Client: My target is TusB, a sulfurtransferase complex subunit from a Thermoproteota archaeon, and my binder is a 68-residue minibinder.

Target sequence: MRLLILATKPPSRLGELTWVLELATEVKRGGGEVALYLAGDAVLAARRQCRTVKMLASAGCEVYVCRKDLEARGVKESSLLDGVRVLEDFYLQLVEDAVERCSHVVSV

Starting binder: NPEYTPEEAEAYREAGALYNAVLLERYGVTPEEFDEMDDEELDYEDLADAEAVMRQYLVEKGIIEEEQ

In silico complex, binder last:
Amino acid sequence: MRLLILATKPPSRLGELTWVLELATEVKRGGGEVALYLAGDAVLAARRQCRTVKMLASAGCEVYVCRKDLEARGVKESSLLDGVRVLEDFYLQLVEDAVERCSHVVSV
Amino acid sequence: NPEYTPEEAEAYREAGALYNAVLLERYGVTPEEFDEMDDEELDYEDLADAEAVMRQYLVEKGIIEEEQ
């Protein structure tokens, strides 16, 4: 099982998503994979001062972030959580992952 | 569509400047200090005011919709 989570809301709104952490934890406990894709305002959550994404990464989730959206918001790559992967072709990879590898897709 | 027009790109750049101004005015944190911080120094509630100012500016410029 591979769960794809697309987040587009800013960190303050992602902090209200306890159920996302619970869902990701249950998938990981079942031996599944979780991929988190951060776009729009959610790219602010890829910074190391933000807890929700750090907790998901610590749980073993893959984390991807849109470079265009980072640049638009002035977020330096040096300020990102360790292990976050910055994508040039974010939406191409998102669609390929969702279609070819994922069994479930959730948008938040 | 994820592509930004020049107008959108400029609006996001100004929104980022407003975000940084809130961090400095309300929390005493410069952009350089913020880039060096980790999650143990600020939490989501500390960021919410800066995000609200940024979002309100973008709504007023017609770049994003008011819906959350």

What is the site like?

Consultant: It is a largely helical surface with adjoining loops, rich in lysine and arginine, and includes the target's Pro10 to Arg13, Arg47 to Thr52 and Lys68 to Lys76 regions. All structures and binding effects here are computed, not measured. The starting binder, our initial baseline, has no reliably predicted placement on the target.

Client: The first candidate is Glu51Phe, in the binder's third helix. How does it fare?

Consultant: It is expected to hurt. An acidic side chain gives way to a bulky aromatic one, but neither version settles on the target, so contacts cannot explain the loss.

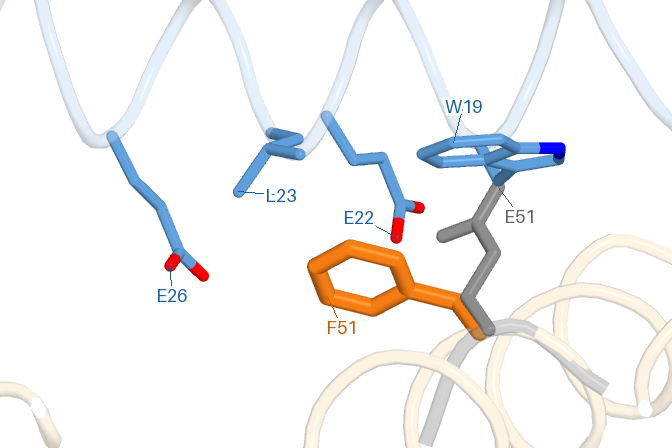
Glu51Phe near target Trp19, Glu22, Leu23 and Glu26, with the old binder laid onto the new pose; close-ups show the old side chain gray, the new one orange and target residues blue. Here and below, any dashes link polar atoms that lie close in one sampled model; the description keeps to bonds found in a majority of the models.

Client: What about Asp43Thr, in the loop before that helix?

Consultant: No real difference is expected. The change removes a negative charge, and the threonine finds no lasting partner on the target. The baseline stays.

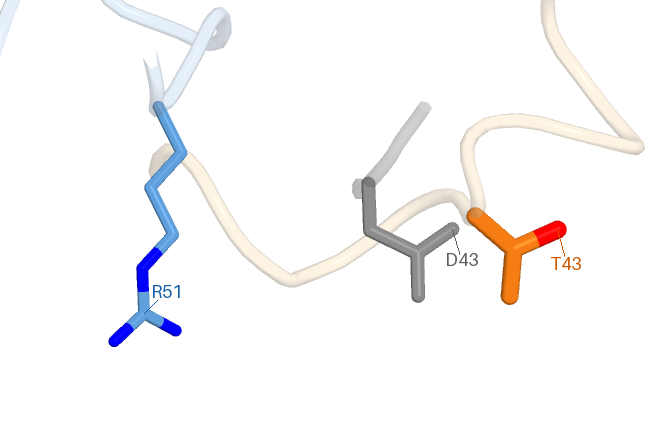
Asp43Thr, with the target's Arg51.

Client: And Tyr19Lys, in the first helix?

Consultant: That is expected to hurt. It trades a broad ring for a flexible, positively charged chain, though with both placements uncertain I cannot point to a lost contact.

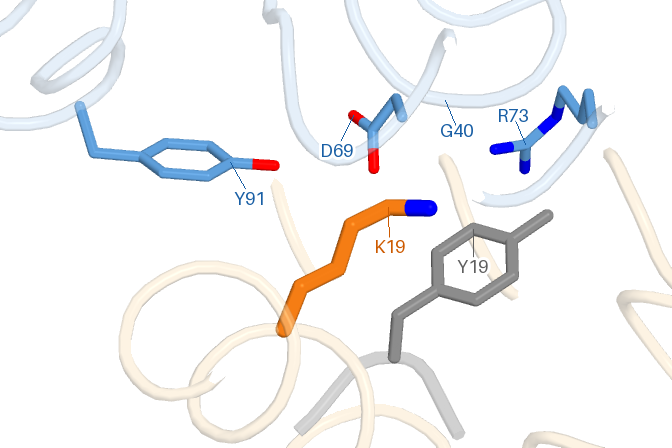
Tyr19Lys near target Gly40, Asp69, Arg73 and Tyr91, with the old binder laid onto the new pose.

Client: How does Tyr12Val do, in the same helix?

Consultant: I expect it to hurt. Valine is much smaller and less suited to helices, but neither model docks convincingly enough to show whether that is the cause.

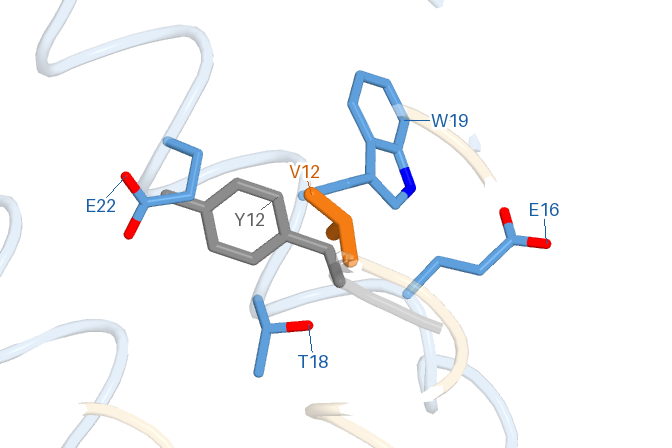
Tyr12Val near target Glu16, Thr18, Trp19 and Glu22, with the old binder laid onto the new pose.

Client: What does Leu47Met do in the third helix?

Consultant: The change is expected to hurt. Both residues are hydrophobic, methionine being more flexible, and the unsettled poses offer no explanation.

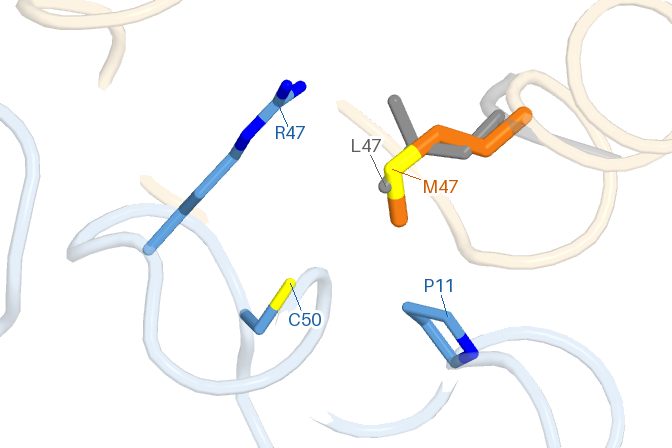
Leu47Met, with the target's Pro11, Arg47 and Cys50.

Client: And Pro2Lys, near the N-terminus?

Consultant: The expected effect is neutral. Replacing rigid proline with charged lysine leaves the binder's position just as uncertain, and the starting sequence remains the baseline.

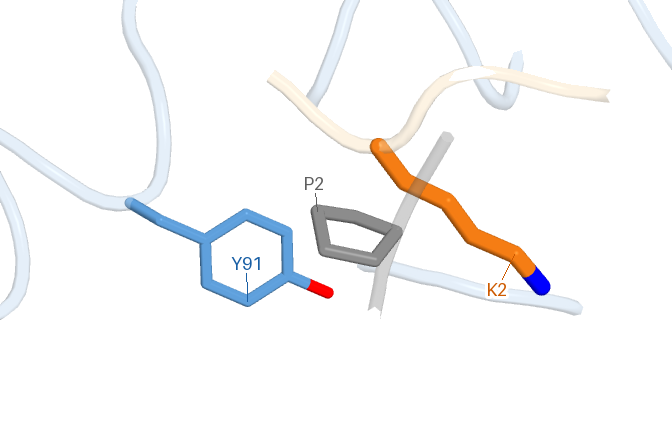
Pro2Lys, with the target's Tyr91.

Client: What about Ile64Val, in the C-terminal tail?

Consultant: This one is expected to help, and it becomes the baseline. The binder now has a credible pose, yet the valine, one carbon smaller, makes no consistent contact with the target. Any benefit is presumably indirect.

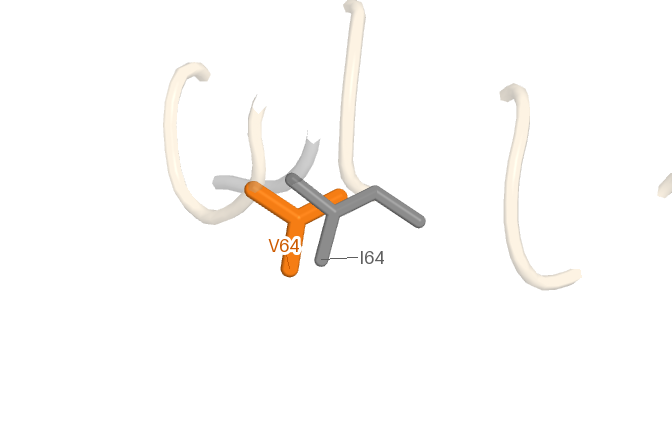
Ile64Val, with no target residue close enough to draw.

Client: And Ile63Val, next door?

Consultant: There the swap is expected to hurt. Neither side chain holds on to the target, but elsewhere the binder's Tyr44 stops resting against target Pro11. Trimming the tail residue may shift how the binder sits.

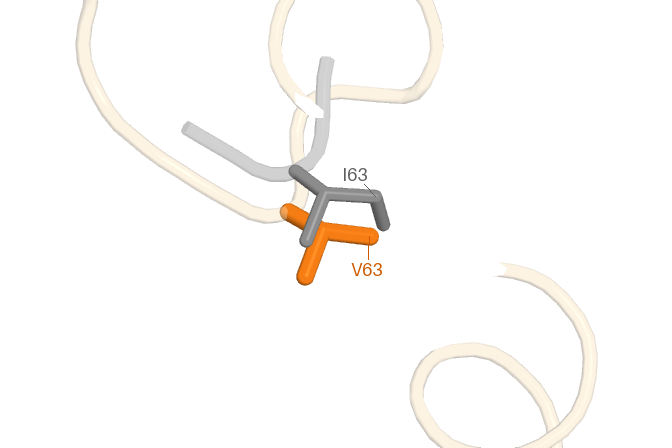
Ile63Val, with no target residue within drawing range.

Client: How about Glu67Asp, farther along the tail?

Consultant: Expect it to hurt. The baseline's Glu67 forms a salt bridge with target Arg13, whereas the candidate has no dependable pose. Aspartate keeps the charge but is shorter, so reach may matter.

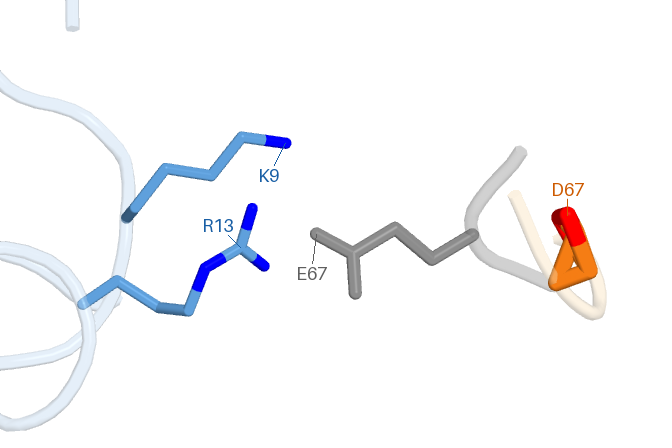
Glu67Asp near target Lys9 and Arg13, with the variant laid onto the earlier design's pose.

Client: What does Glu36Arg do in the second helix?

Consultant: It is expected to hurt. Glu36 has no regular target partner, yet with arginine the docking becomes uncertain. Reversing the charge near a basic surface could cause repulsion, though no specific contact shows that.

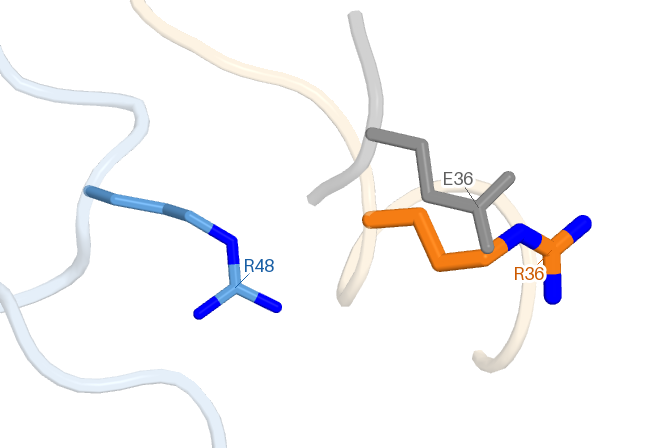
Glu36Arg, with the target's Arg48.

Client: And Glu67Ile?

Consultant: This change is also expected to hurt. Isoleucine cannot make the salt bridge to target Arg13, and the placement becomes unreliable. Together with the aspartate result, that suggests the position needs both length and negative charge.

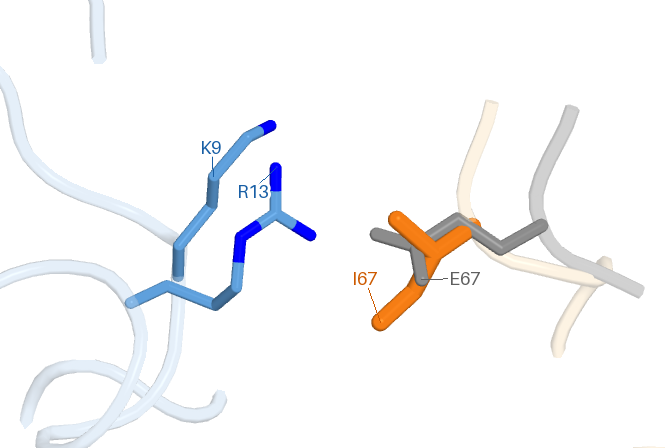
Glu67Ile, with the target's Lys9 and Arg13.

Client: How does Glu32Asn fare, in the second helix?

Consultant: It is expected to hurt. Glu32 only grazes target Lys76, but the shorter, neutral asparagine leaves the binder without a clear pose. Lost electrostatic attraction or a less stable helix could be responsible.

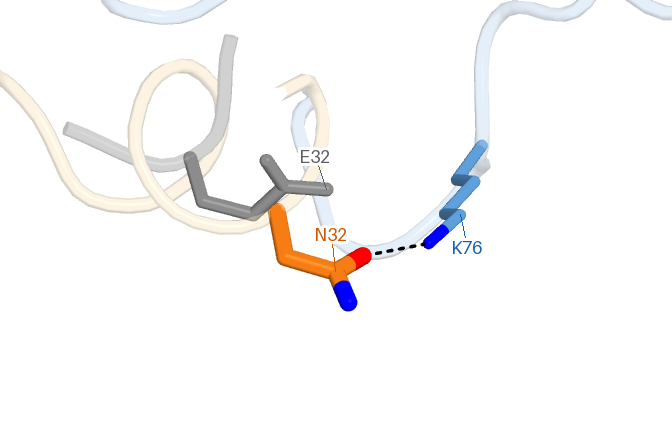
Glu32Asn, with the target's Lys76.

Client: What about Asp49Ala, in the third helix?

Consultant: I expect it to help, so it joins Ile64Val in the baseline. Neither residue engages the target steadily. Elsewhere, the backbone of binder Phe34 gains a hydrogen bond to target Gln49, and binder Leu42 now packs against that glutamine. Alanine favors helices, so it may steady the fold that presents those residues.

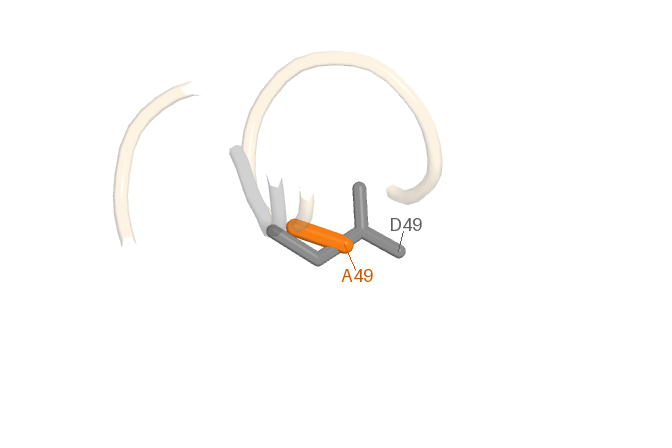
Asp49Ala, with no target residue near enough to show.

Client: And Tyr12Asp, in the first helix?

Consultant: That is expected to hurt badly. In the baseline, Tyr12 lies against target Ala72 and Arg73 and hydrogen-bonds to the arginine. With aspartate, no convincing pose remains. Like valine earlier, it lacks the large ring, and a negative charge seems no substitute for that packing.

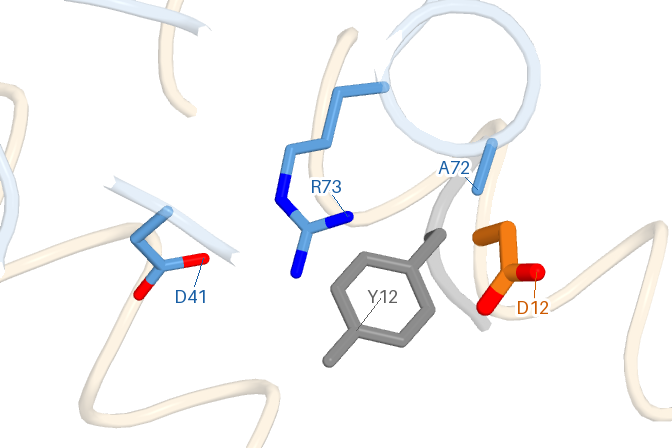
Tyr12Asp near target Asp41, Ala72 and Arg73, with the variant laid onto the earlier design's pose.

Client: What does Ile63Val do on the current baseline?

Consultant: Again it is expected to hurt. Neither residue keeps contact with the target, so the interface does not explain it, but the preference for isoleucine holds in both backgrounds.

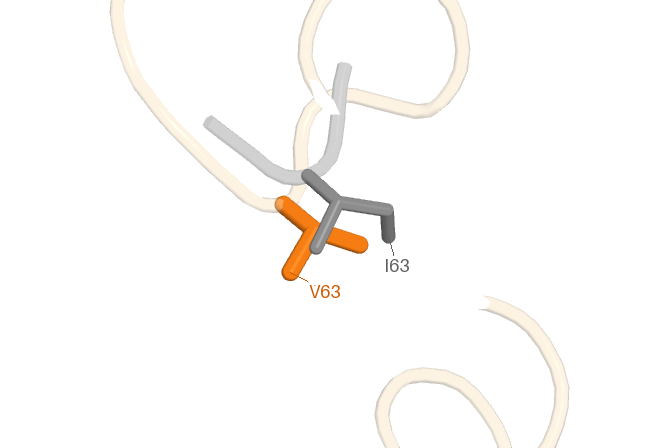
Ile63Val on the updated baseline, with no target residue close enough to draw.

Client: How about Tyr4Phe, in the N-terminal loop?

Consultant: It is expected to hurt a great deal. Tyr4 nestles against target Lys68 and Ala72 and hydrogen-bonds to Asp69 and Arg73. Phenylalanine keeps the ring and drops only the hydroxyl, yet the pose is no longer trustworthy. Those hydrogen bonds probably anchor this end of the binder.

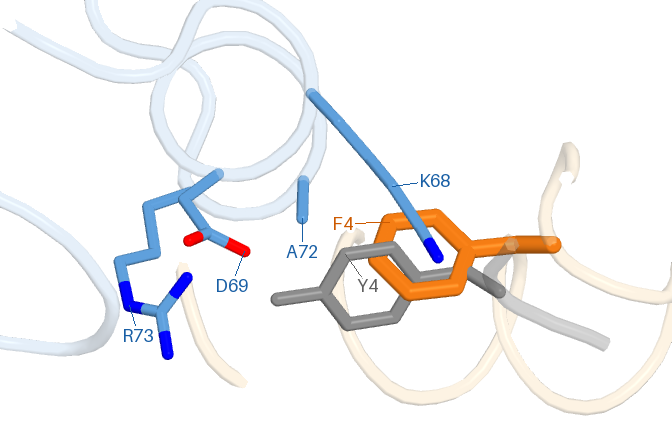
Tyr4Phe, with the target's Lys68, Asp69, Ala72 and Arg73.

Client: And its neighbor, Glu3Gly?

Consultant: Essentially no change is expected, and the baseline stands. Glutamate and glycine both just brush target Lys68, so this side chain appears to contribute little here.

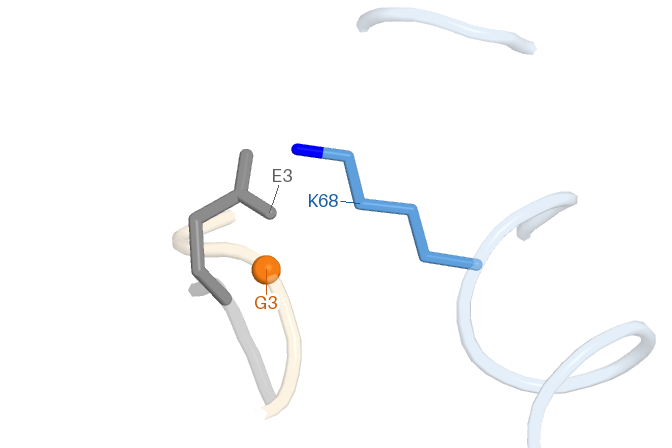
Glu3Gly, with the target's Lys68.

Client: What about Met54Ile, in the third helix?

Consultant: The candidate is expected to hurt. Met54 packs against target Leu44, while the isoleucine meets Ala72 and Arg73 in a different binder pose. A stiff, branched side chain may not fit where flexible methionine does.

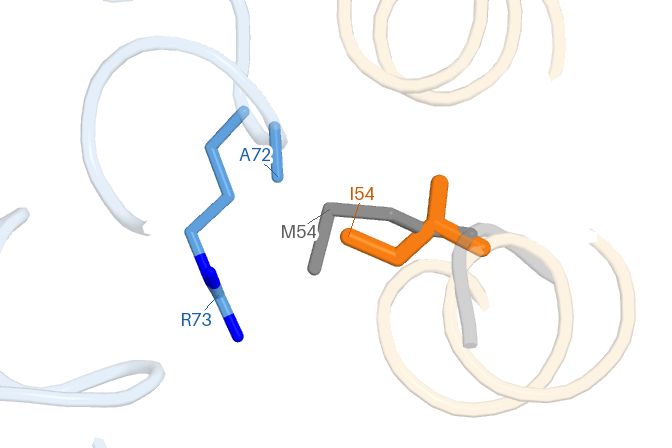
Met54Ile near target Ala72 and Arg73, with the old binder laid onto the new pose.

Client: How does Leu42Ile fare, in the loop between the second and third helices?

Consultant: It is expected to help greatly, and it becomes the baseline. Leucine packs against target Gln49 and Cys50. Isoleucine keeps Gln49, gives up Cys50 and hydrogen-bonds through its backbone to target Arg51. The backbones of binder Asp35 and Met37 also gain hydrogen bonds to Gln49. Branching closer to the main chain may hold the loop in a shape that suits this polar stretch.

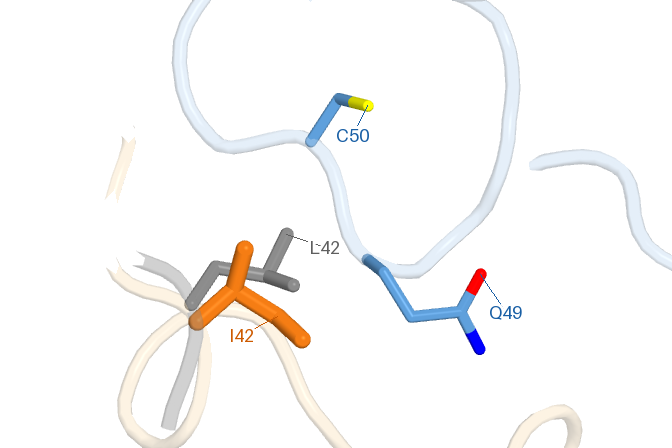
Leu42Ile, with the target's Gln49 and Cys50.

Client: Which design comes out best overall?

Consultant: The one carrying Leu42Ile + Asp49Ala + Ile64Val. It is predicted to bind far better than the start, with a confidently modelled interface.

Final binder: NPEYTPEEAEAYREAGALYNAVLLERYGVTPEEFDEMDDEEIDYEDLAAAEAVMRQYLVEKGIVEEEQ

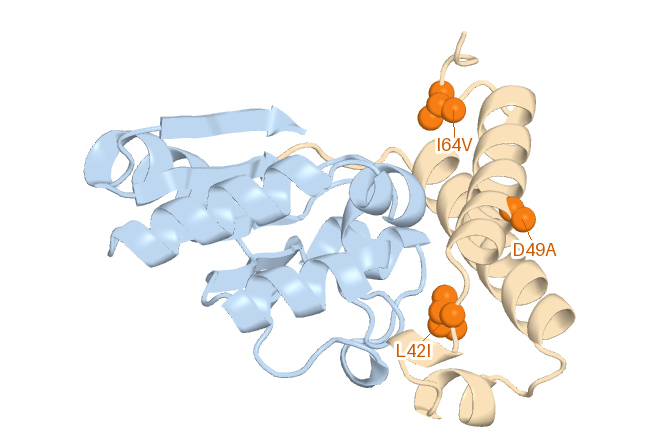
The whole final complex, with the target pale blue, the binder pale orange and side chains that differ from the start as orange spheres.

Client: So what does this target want from a binder?

Consultant: The predictions favor tyrosines at binder positions 4 and 12, both packed around target Ala72, with the Tyr4 hydroxyl available to target Asp69 and Arg73. They also favor a backbone that fits target Arg48 to Arg51. Binder Phe34, Asp35 and Met37 offer main-chain hydrogen bonds to Gln49, while Asp39 and Ile42 do so to Arg51. Isoleucine suits position 42 better than leucine.

Across the rest of the modelled interface, binder Tyr19 and Met54 cover target Leu44, and binder Glu51 packs along target Pro10 to Ser12, hydrogen-bonding to the serine. Binder Tyr44 lies against target Gly15 and Arg51 and hydrogen-bonds to Arg51 and Thr52, though no candidate tests it.

Acidic side chains suit the target's basic ones: binder Glu67 pairs with Arg13, Asp35 with Lys76, Asp39 with Lys54 and Glu3 with Lys68. Of these, only positions 67 and 3 are probed, and Glu3 looks dispensable on an earlier baseline. Away from direct contact, the predictions prefer Ala49, Ile63 and Val64 in the binder.

They argue against losing the Tyr4 hydroxyl or Tyr12 ring, shortening or neutralizing Glu67, giving up the negative charge at binder positions 32 and 36, and replacing Met54 with branched isoleucine.